Antibody Fv variants against moesin/ezrin/radixin homolog 1

The Fv covered a largely helical surface of moesin/ezrin/radixin homolog 1, where aromatic and aliphatic side chains lay beside charged ones, with a loop and a strand at the edge. All structures and binding outcomes here were predicted by computer, and none was measured.

Target sequence: MPKAVNVRVTTIDAELEFAIQPNTTGKQLFDQVVKTIGLREIWFFGLQYTDTKSFSTWLKLNKKVMVQDVKKESPLQFKFRAKFYPEDVAEELIQDITLRLFYLQVLSVDTHDGWTIGKYLNFNCQQQ

Starting Fv: VH: QVQLQESGPGLVKPSQTLSLTCSFSGFSLSTSLVGVGWIRQPSGKGLEWLAYITSDDKKYYNPSLKSRLTISKDTSKNQVSLKITSVTAADTAVYFCARILVRIMDYWGQGTLVTVSS VL: DIQMTQSTSSLSASVGDRVTITCRASQRIGSSLAWYQQKPGKAVKLLIYYRRYLQSGVPSRFSGSGSGTDYTLTISSLQQEDFATYFCQQSSSNSFTFGQGTKLEIK

Co-folded model of the target and the binder:
Amino acid sequence: MPKAVNVRVTTIDAELEFAIQPNTTGKQLFDQVVKTIGLREIWFFGLQYTDTKSFSTWLKLNKKVMVQDVKKESPLQFKFRAKFYPEDVAEELIQDITLRLFYLQVLSVDTHDGWTIGKYLNFNCQQQ
Amino acid sequence: QVQLQESGPGLVKPSQTLSLTCSFSGFSLSTSLVGVGWIRQPSGKGLEWLAYITSDDKKYYNPSLKSRLTISKDTSKNQVSLKITSVTAADTAVYFCARILVRIMDYWGQGTLVTVSS
Amino acid sequence: DIQMTQSTSSLSASVGDRVTITCRASQRIGSSLAWYQQKPGKAVKLLIYYRRYLQSGVPSRFSGSGSGTDYTLTISSLQQEDFATYFCQQSSSNSFTFGQGTKLEIK
Repeated sequence: MPKAVNVRVTTIDAELEFAIQPNTTGKQLFDQVVKTIGLREIWFFGLQYTDTKSFSTWLKLNKKVMVQDVKKESPLQFKFRAKFYPEDVAEELIQDITLRLFYLQVLSVDTHDGWTIGKYLNFNCQQQ
Repeated sequence: QVQLQESGPGLVKPSQTLSLTCSFSGFSLSTSLVGVGWIRQPSGKGLEWLAYITSDDKKYYNPSLKSRLTISKDTSKNQVSLKITSVTAADTAVYFCARILVRIMDYWGQGTLVTVSS
Repeated sequence: DIQMTQSTSSLSASVGDRVTITCRASQRIGSSLAWYQQKPGKAVKLLIYYRRYLQSGVPSRFSGSGSGTDYTLTISSLQQEDFATYFCQQSSSNSFTFGQGTKLEIK
């Protein structure tokens, strides 16, 4: 049996636990999260981790989780957060879970972590 | 603490322009998901949304009043202003400003009464 | 333009009652519905956002439900402080519209 790795993914309002394999990709983990919470409007979101130098980093979806510089702990810790926000919320966001995740994340933007997504939530800027 | 406070003229004569200011504290207009809007309530009647503005200067107006409304912001002063032109007695109401967070009006001011009278 | 209809303008109830206030949209609005409470002399307060989520600080006796065009606010056991006017509001389009309000009065 391949050794499973326990991971914890926190959304802004929930904690999710998964077991992954050593060869699991970031995309596979991301897909498990969005399926679990029923999120279909996925393009705005990603997984953050704390690296071994204590910086917050976005998980690369096209690489294996275990080859990325995730802080070694049990379970491995990830945050599910919006990376981008749409230019027009009313026309682009339909699901209540999507709206709630944006609502709660924007509400938390005044936290002391200094790197919160508020400064990077600009879909037009990111597309250039 | 999030606070919003409306200020306005109290009394305006018909055909003049009504100018309102919302001064707010405890948050900033930092992303397009945060905005400030205006709602009014004539005496004994329901609520009517007027306009709302976001940090990236996107402006939304009630279509039935759009030709008479102008919303603007001054982010350095934490203020949002609304002008309503060519007022009539139908514009007599309590005027509220509110924070709009991802299209939800989560905090409201106490309101300011504006009377349109000769 | 989306009209919001609260067909009951006034509702009488006693403390401890289960109260349901209804709201109907003129077209489908999905999750884009909020409920507000207004009392004389007090700021309007958000109760429920995106159809069913409880705003922080609002008692758990309040709940929201509905889909399509028909929505309800429920107070499971009415308290003295719950006598107020309640408005629904849609945010599905480029404009916001409110229901006419339902005044909840002591019986």

Numbering is sequential along each chain. Binder residues are marked VH or VL, and unmarked residues belong to the target. At the start, VH CDR3 lay against Val89, Ala90, Phe102, Tyr103, Val106 and Leu107, VH CDR1 covered Tyr85, and VL CDR2 gathered around Asp96 and Arg100. Each trial was made on the best design so far, called the baseline.

Trial 1, VL R52K, scored level with the baseline and was not kept. Lysine formed the same salt bridge to Asp96 as arginine, suggesting that either positive side chain would serve. Elsewhere, VH Lys58 lost its salt bridge to Glu87.

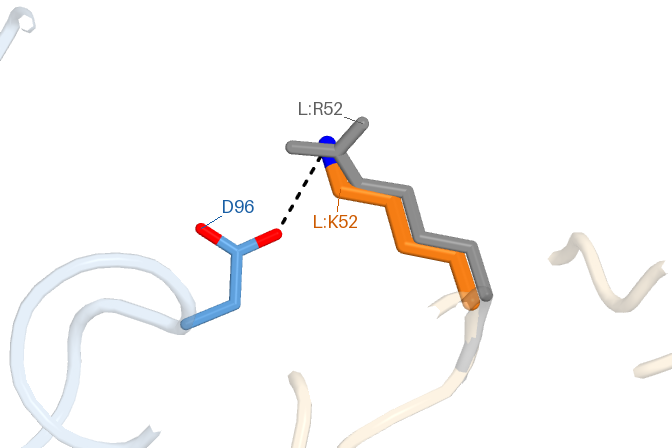
VL R52K is shown beside Asp96, with the old side chain gray, the new one orange and the target blue. Dashes in these pictures mark polar contacts in a single prediction; the description keeps to bonds found in a majority of the models.

Trial 2 combined VL S31R and Y49F, and the predicted effect was strongly negative. VL Ser31 had rested against Asp96, while the framework residue VL Tyr49 had hydrogen-bonded to Arg100 and touched Tyr103. The variant could not be placed reliably on the target. Crowding by arginine or loss of the tyrosine hydroxyl could have been responsible.

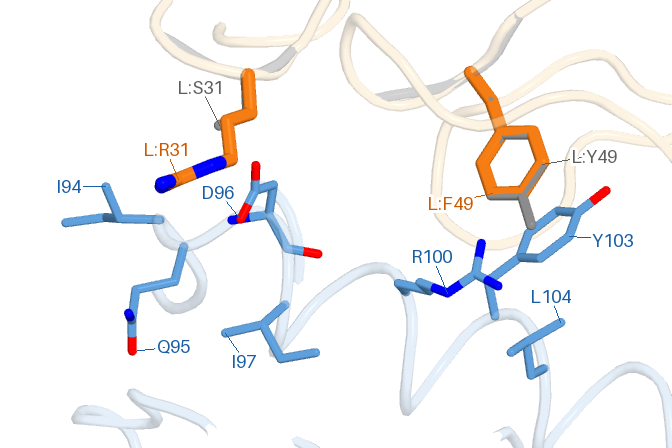
VL S31R and Y49F are overlaid on the baseline pose near Asp96, Arg100 and Tyr103.

Trial 3, VL S32Y, scored far above the baseline and replaced it. Serine had made no steady contact. Tyrosine reached Val89, Ala90 and Leu99 and hydrogen-bonded to the backbone of Val89 and Leu93, while VH Val102 also gained contact with Val89. Covering this nonpolar patch probably explained much of the gain.

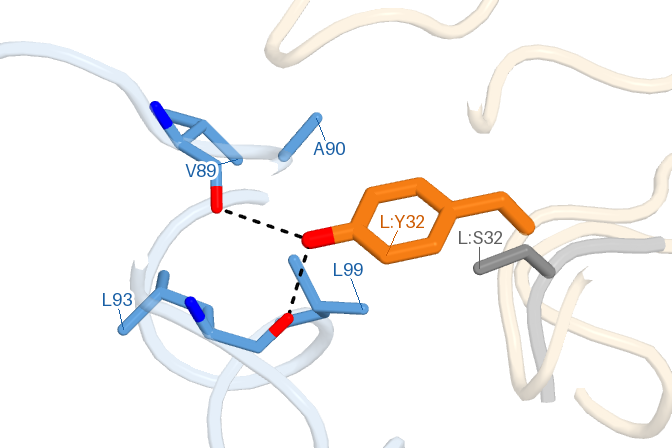
VL S32Y is shown with Val89, Ala90, Leu93 and Leu99.

In trial 4, VL S31R with Y50E was predicted to bind much more weakly, and no dependable pose emerged. In the baseline, VL Ser31 hydrogen-bonded to the backbone of Ile94 and Asp96, and VL Tyr50 lay against Leu99, Arg100 and Tyr103. Glutamate would remove that ring and bring negative charge near Asp96, although its effect could not be separated from the arginine's.

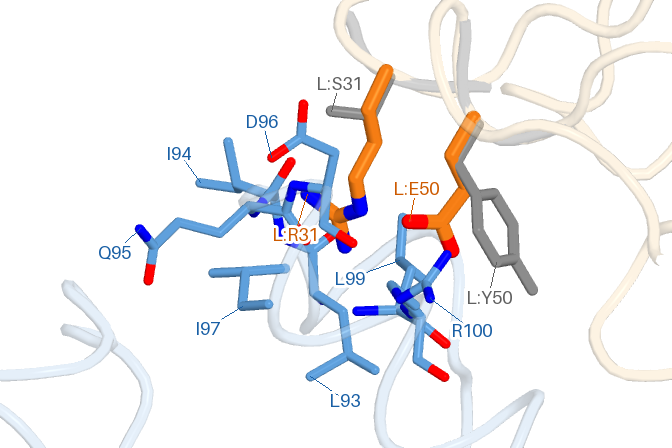
VL S31R and Y50E are overlaid on the baseline pose near Ile94, Asp96, Leu99 and Arg100.

Trial 5, VL S92R, had a neutral predicted effect and was set aside. Serine had only grazed Ala90, whereas arginine formed a salt bridge with Glu91. VH Ser32 meanwhile lost a hydrogen bond to Tyr85. An exposed charge pair often adds little, because both partners give up contact with water.

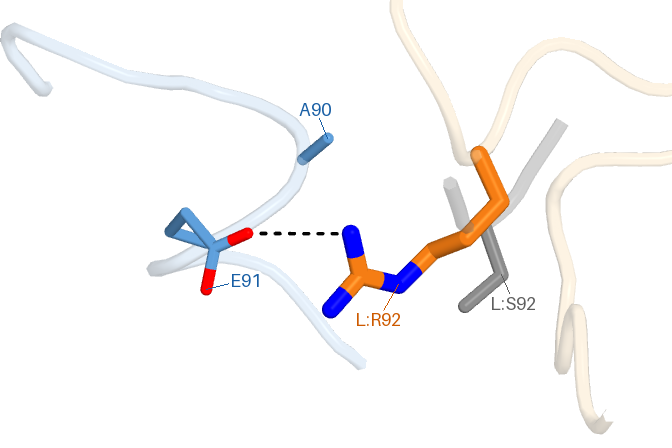
VL S92R is shown with Ala90 and Glu91.

Trial 6, VL Y32I, scored about the same as the baseline, so tyrosine stayed. Isoleucine still met Ala90 and Leu99 but gave up Val89 and the backbone hydrogen bonds. Nonpolar bulk seemed to matter more than those bonds, though a new salt bridge from VH Arg103 to Asp88 may have compensated.

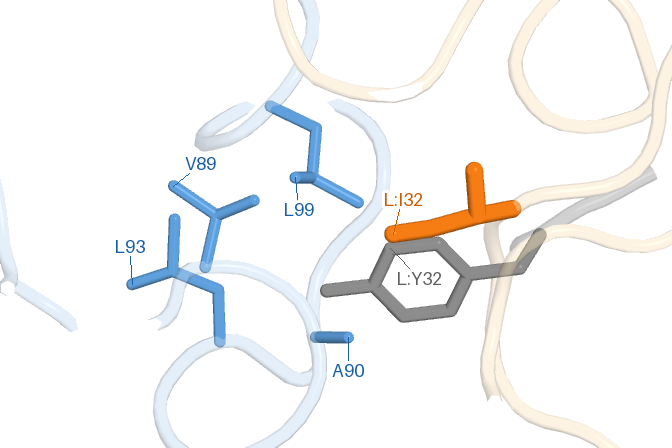
VL Y32I is shown with Val89, Ala90, Leu93 and Leu99.

For trial 7, VH L101V, the predicted effect was positive, and the change was carried forward. Both side chains touched Tyr103, Val106 and Leu107, so the contacts did not explain the gain. The shorter, less flexible valine may have fitted the helix more easily.

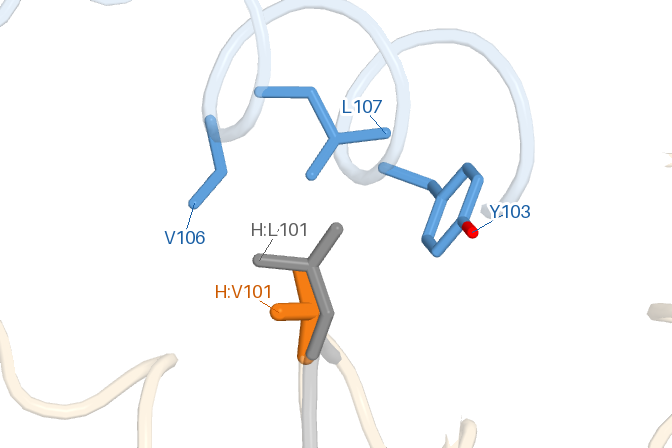
VH L101V is shown with Tyr103, Val106 and Leu107.

Trial 8 paired VH S32Q with L33W and scored below the baseline. Glutamine exchanged a faint contact with Tyr85 for equally faint ones with Val106 and Ile117. Leucine had touched Tyr85, Val106 and Trp115, while tryptophan hydrogen-bonded to Tyr85 and lay against it, Pro86 and Ile117. VH Val102 lost Phe102, and VH Asp106 replaced VL Gln55 as the hydrogen-bond partner of Tyr103. Together, the larger residues may have loosened the fit on the helix.

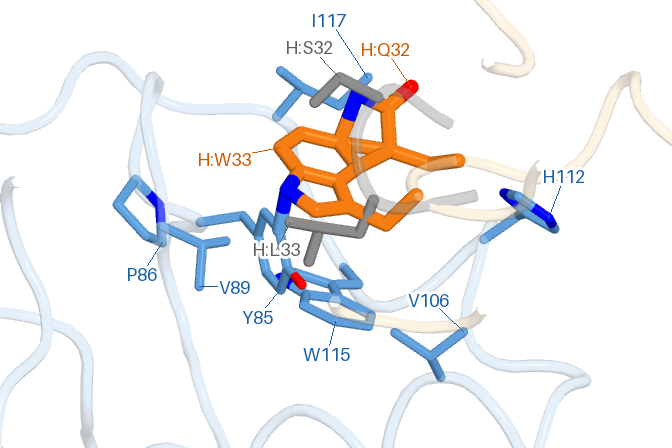
VH S32Q and L33W are shown with Tyr85, Pro86, Val106, Trp115 and Ile117.

The changes in trial 9, VL Y49E and Y53Q, were expected to hurt badly, and the binding position became uncertain. Both tyrosines had contacted Arg100, with VL Tyr49 also on Tyr103 and VL Tyr53 on Asp96. Aromatic rings offer arginine a broad, flat surface, which the flexible polar replacements probably could not match.

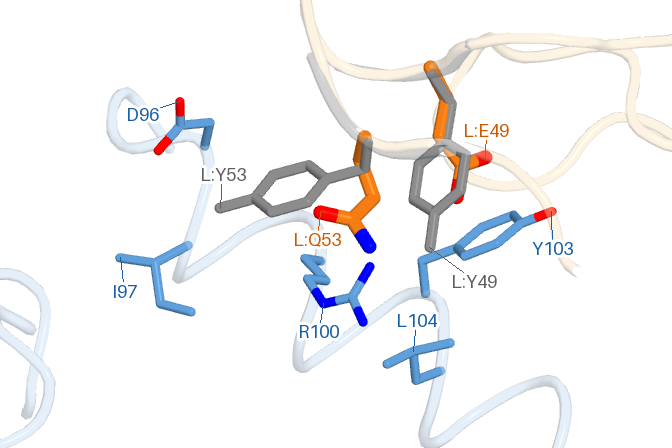
VL Y49E and Y53Q are overlaid on the baseline pose near Asp96, Arg100 and Tyr103.

Trial 10, VH V101W, scored far below the baseline and gave no trustworthy complex. The space beside Tyr103, Val106 and Leu107 had accepted leucine and favored valine, so tryptophan was probably too large.

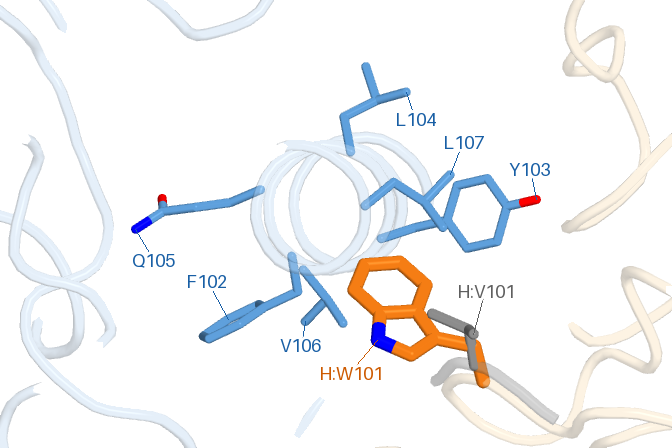
VH V101W is overlaid on the baseline pose near Tyr103, Val106 and Leu107.

Trial 11, VH T31K with VL R52S, was predicted to bind more weakly. Threonine had only brushed Tyr85, and lysine added hydrogen bonds to the backbone of Val106 and Ser108. Serine, however, reduced the arginine's salt bridge with Asp96 to a marginal contact. That loss may have outweighed the gains here and elsewhere, but neither change was tested alone.

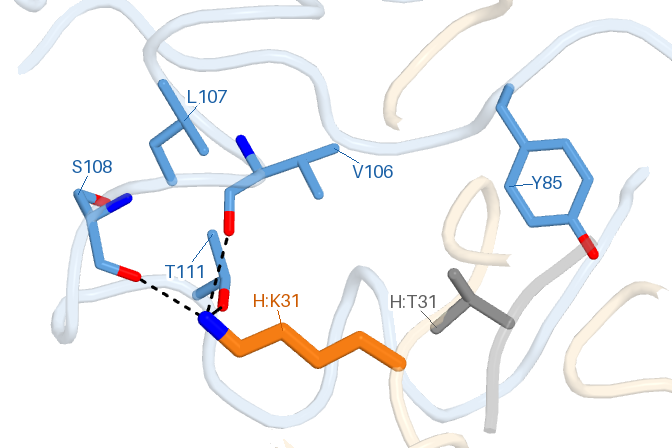
VH T31K is shown with Tyr85, Val106 and Ser108.

In trial 12, VL Y32F and Y53P had a large negative predicted effect. Phenylalanine kept the nonpolar contacts but lost the backbone hydrogen bonds, and proline kept Arg100 but lost Asp96. VL Ser31 also traded its bonds to the target backbone for one to the Asp96 side chain. Since isoleucine had been tolerated at VL 32 without a hydroxyl, proline was the likelier cause, perhaps by distorting CDR2.

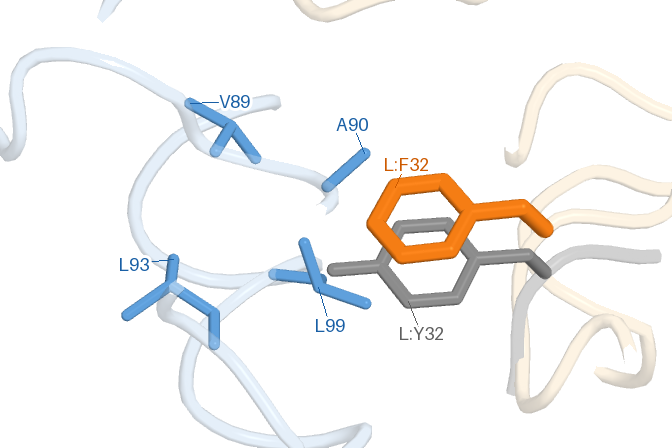
VL Y32F is shown with Val89, Ala90, Leu93 and Leu99.

Trial 13, VL Y50W, was expected to hurt binding greatly. Tryptophan stayed against Leu99 and Arg100 and added a hydrogen bond to the Leu99 backbone, but both it and VH Val102 lost contact with Tyr103. The wider ring apparently disturbed the place where VH and VL met on the target.

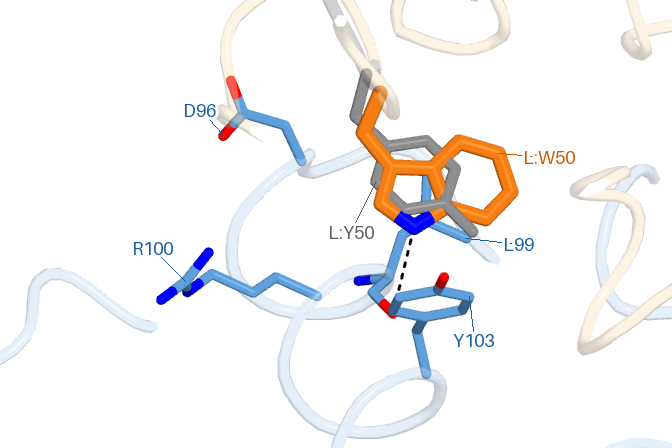
VL Y50W is shown with Asp96, Leu99, Arg100 and Tyr103.

Trial 14, VH S32P with I104V, scored above the baseline, and both changes were kept. Proline settled against Tyr85, which serine had hardly reached, and valine preserved isoleucine's contact with Tyr103. VH Leu33 gained Phe102, and VH Lys58 hydrogen-bonded to the Glu87 backbone. Proline sits well on aromatic rings and may have steadied the loop, but the gain could be assigned only to the pair.

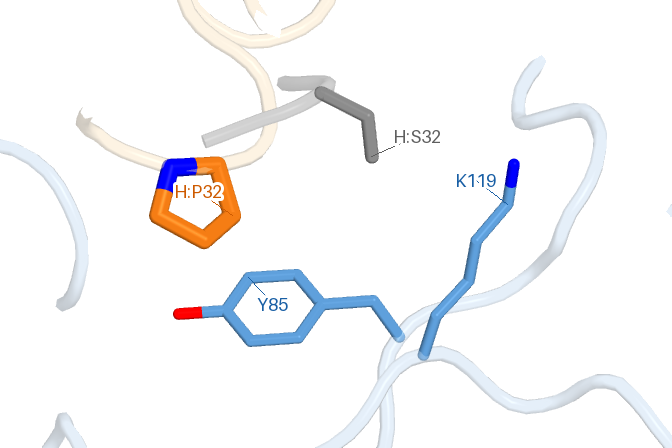
VH S32P is shown with Tyr85 and Lys119.

Trial 15, VL S31N, left predicted binding essentially unchanged and was not adopted. Asparagine still touched Asp96 and bonded to the Ile94 backbone. It lost the bond to the Asp96 backbone, which therefore seemed dispensable.

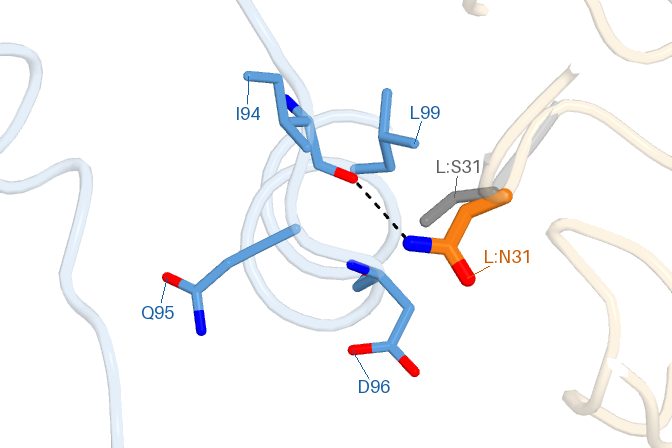
VL S31N is shown with Ile94, Gln95, Asp96 and Leu99.

With VH V102I in trial 16, the predicted effect was negative. Isoleucine retained Val89 and Phe102 but lost Tyr103. VH Leu33 came off Phe102 and VH Arg103 off Val89, although VH Asp106 gained a hydrogen bond to Tyr103. Even one extra carbon seemed to crowd this site.

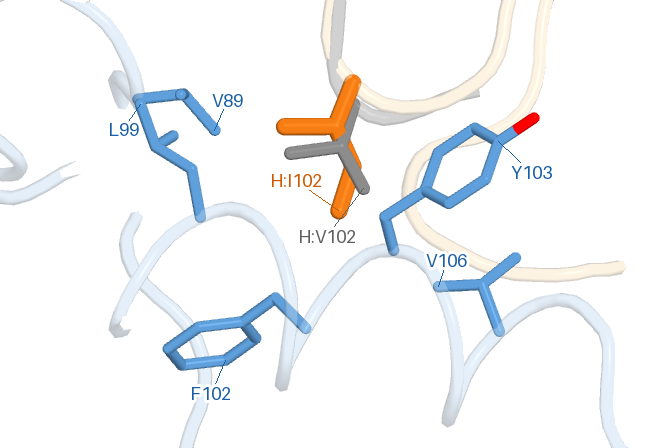
VH V102I is shown with Val89, Phe102 and Tyr103.

Trial 17, VL Y32D, scored below the baseline. Aspartate only skimmed Leu99, giving up the ring's other contacts, and VL Ser31 lost its bonds to the target backbone. New hydrogen bonds from VH Asp106 to Tyr103 and VL Asn94 to Asp88 did not make up the difference. Like serine, aspartate was probably too short and polar for this patch.

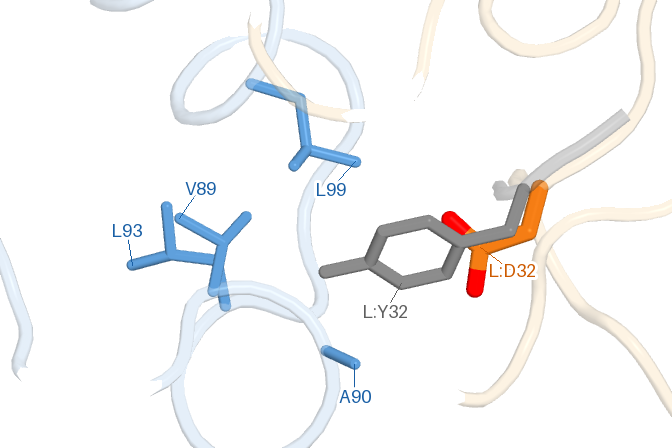
VL Y32D is shown with Val89, Ala90, Leu93 and Leu99.

The highest-ranked variant was that of trial 14, carrying VL S32Y and VH S32P, L101V and I104V. It scored far above the start, and its interface was predicted with confidence.

Final Fv: VH: QVQLQESGPGLVKPSQTLSLTCSFSGFSLSTPLVGVGWIRQPSGKGLEWLAYITSDDKKYYNPSLKSRLTISKDTSKNQVSLKITSVTAADTAVYFCARIVVRVMDYWGQGTLVTVSS VL: DIQMTQSTSSLSASVGDRVTITCRASQRIGSYLAWYQQKPGKAVKLLIYYRRYLQSGVPSRFSGSGSGTDYTLTISSLQQEDFATYFCQQSSSNSFTFGQGTKLEIK

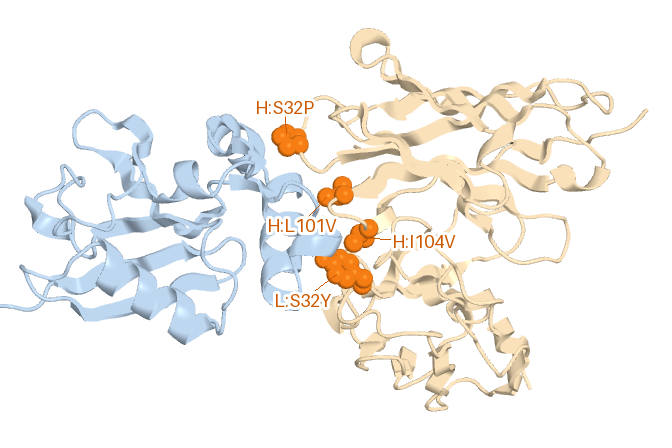
The final complex is shown with the target pale blue, the Fv pale orange and the changed side chains as orange spheres.

Overall, the predictions favored a sizeable, mostly nonpolar side chain at VL 32, either tyrosine or isoleucine, over Ala90 and Leu99. They preferred compact residues around Tyr103, with valine at VH 101 and 102, and they favored valine at VH 104 together with proline at VH 32, which joined VH Leu33 on Tyr85. The best variants kept tyrosines at VL 49, 50 and 53 around Arg100, positive charges at VL 51 and 52 facing Asp96, and a small polar residue at VL 31.

The predictions disfavored extra bulk at VH 101, VH 102 and VL 50, and short polar residues at VL 32. Evidence from paired changes alone also argued against arginine at VL 31, larger residues at VH 32 and 33, an uncharged VL 52, and replacing VL Tyr49 or Tyr53. Close nonpolar fit generally counted for more than an added hydrogen bond or salt bridge.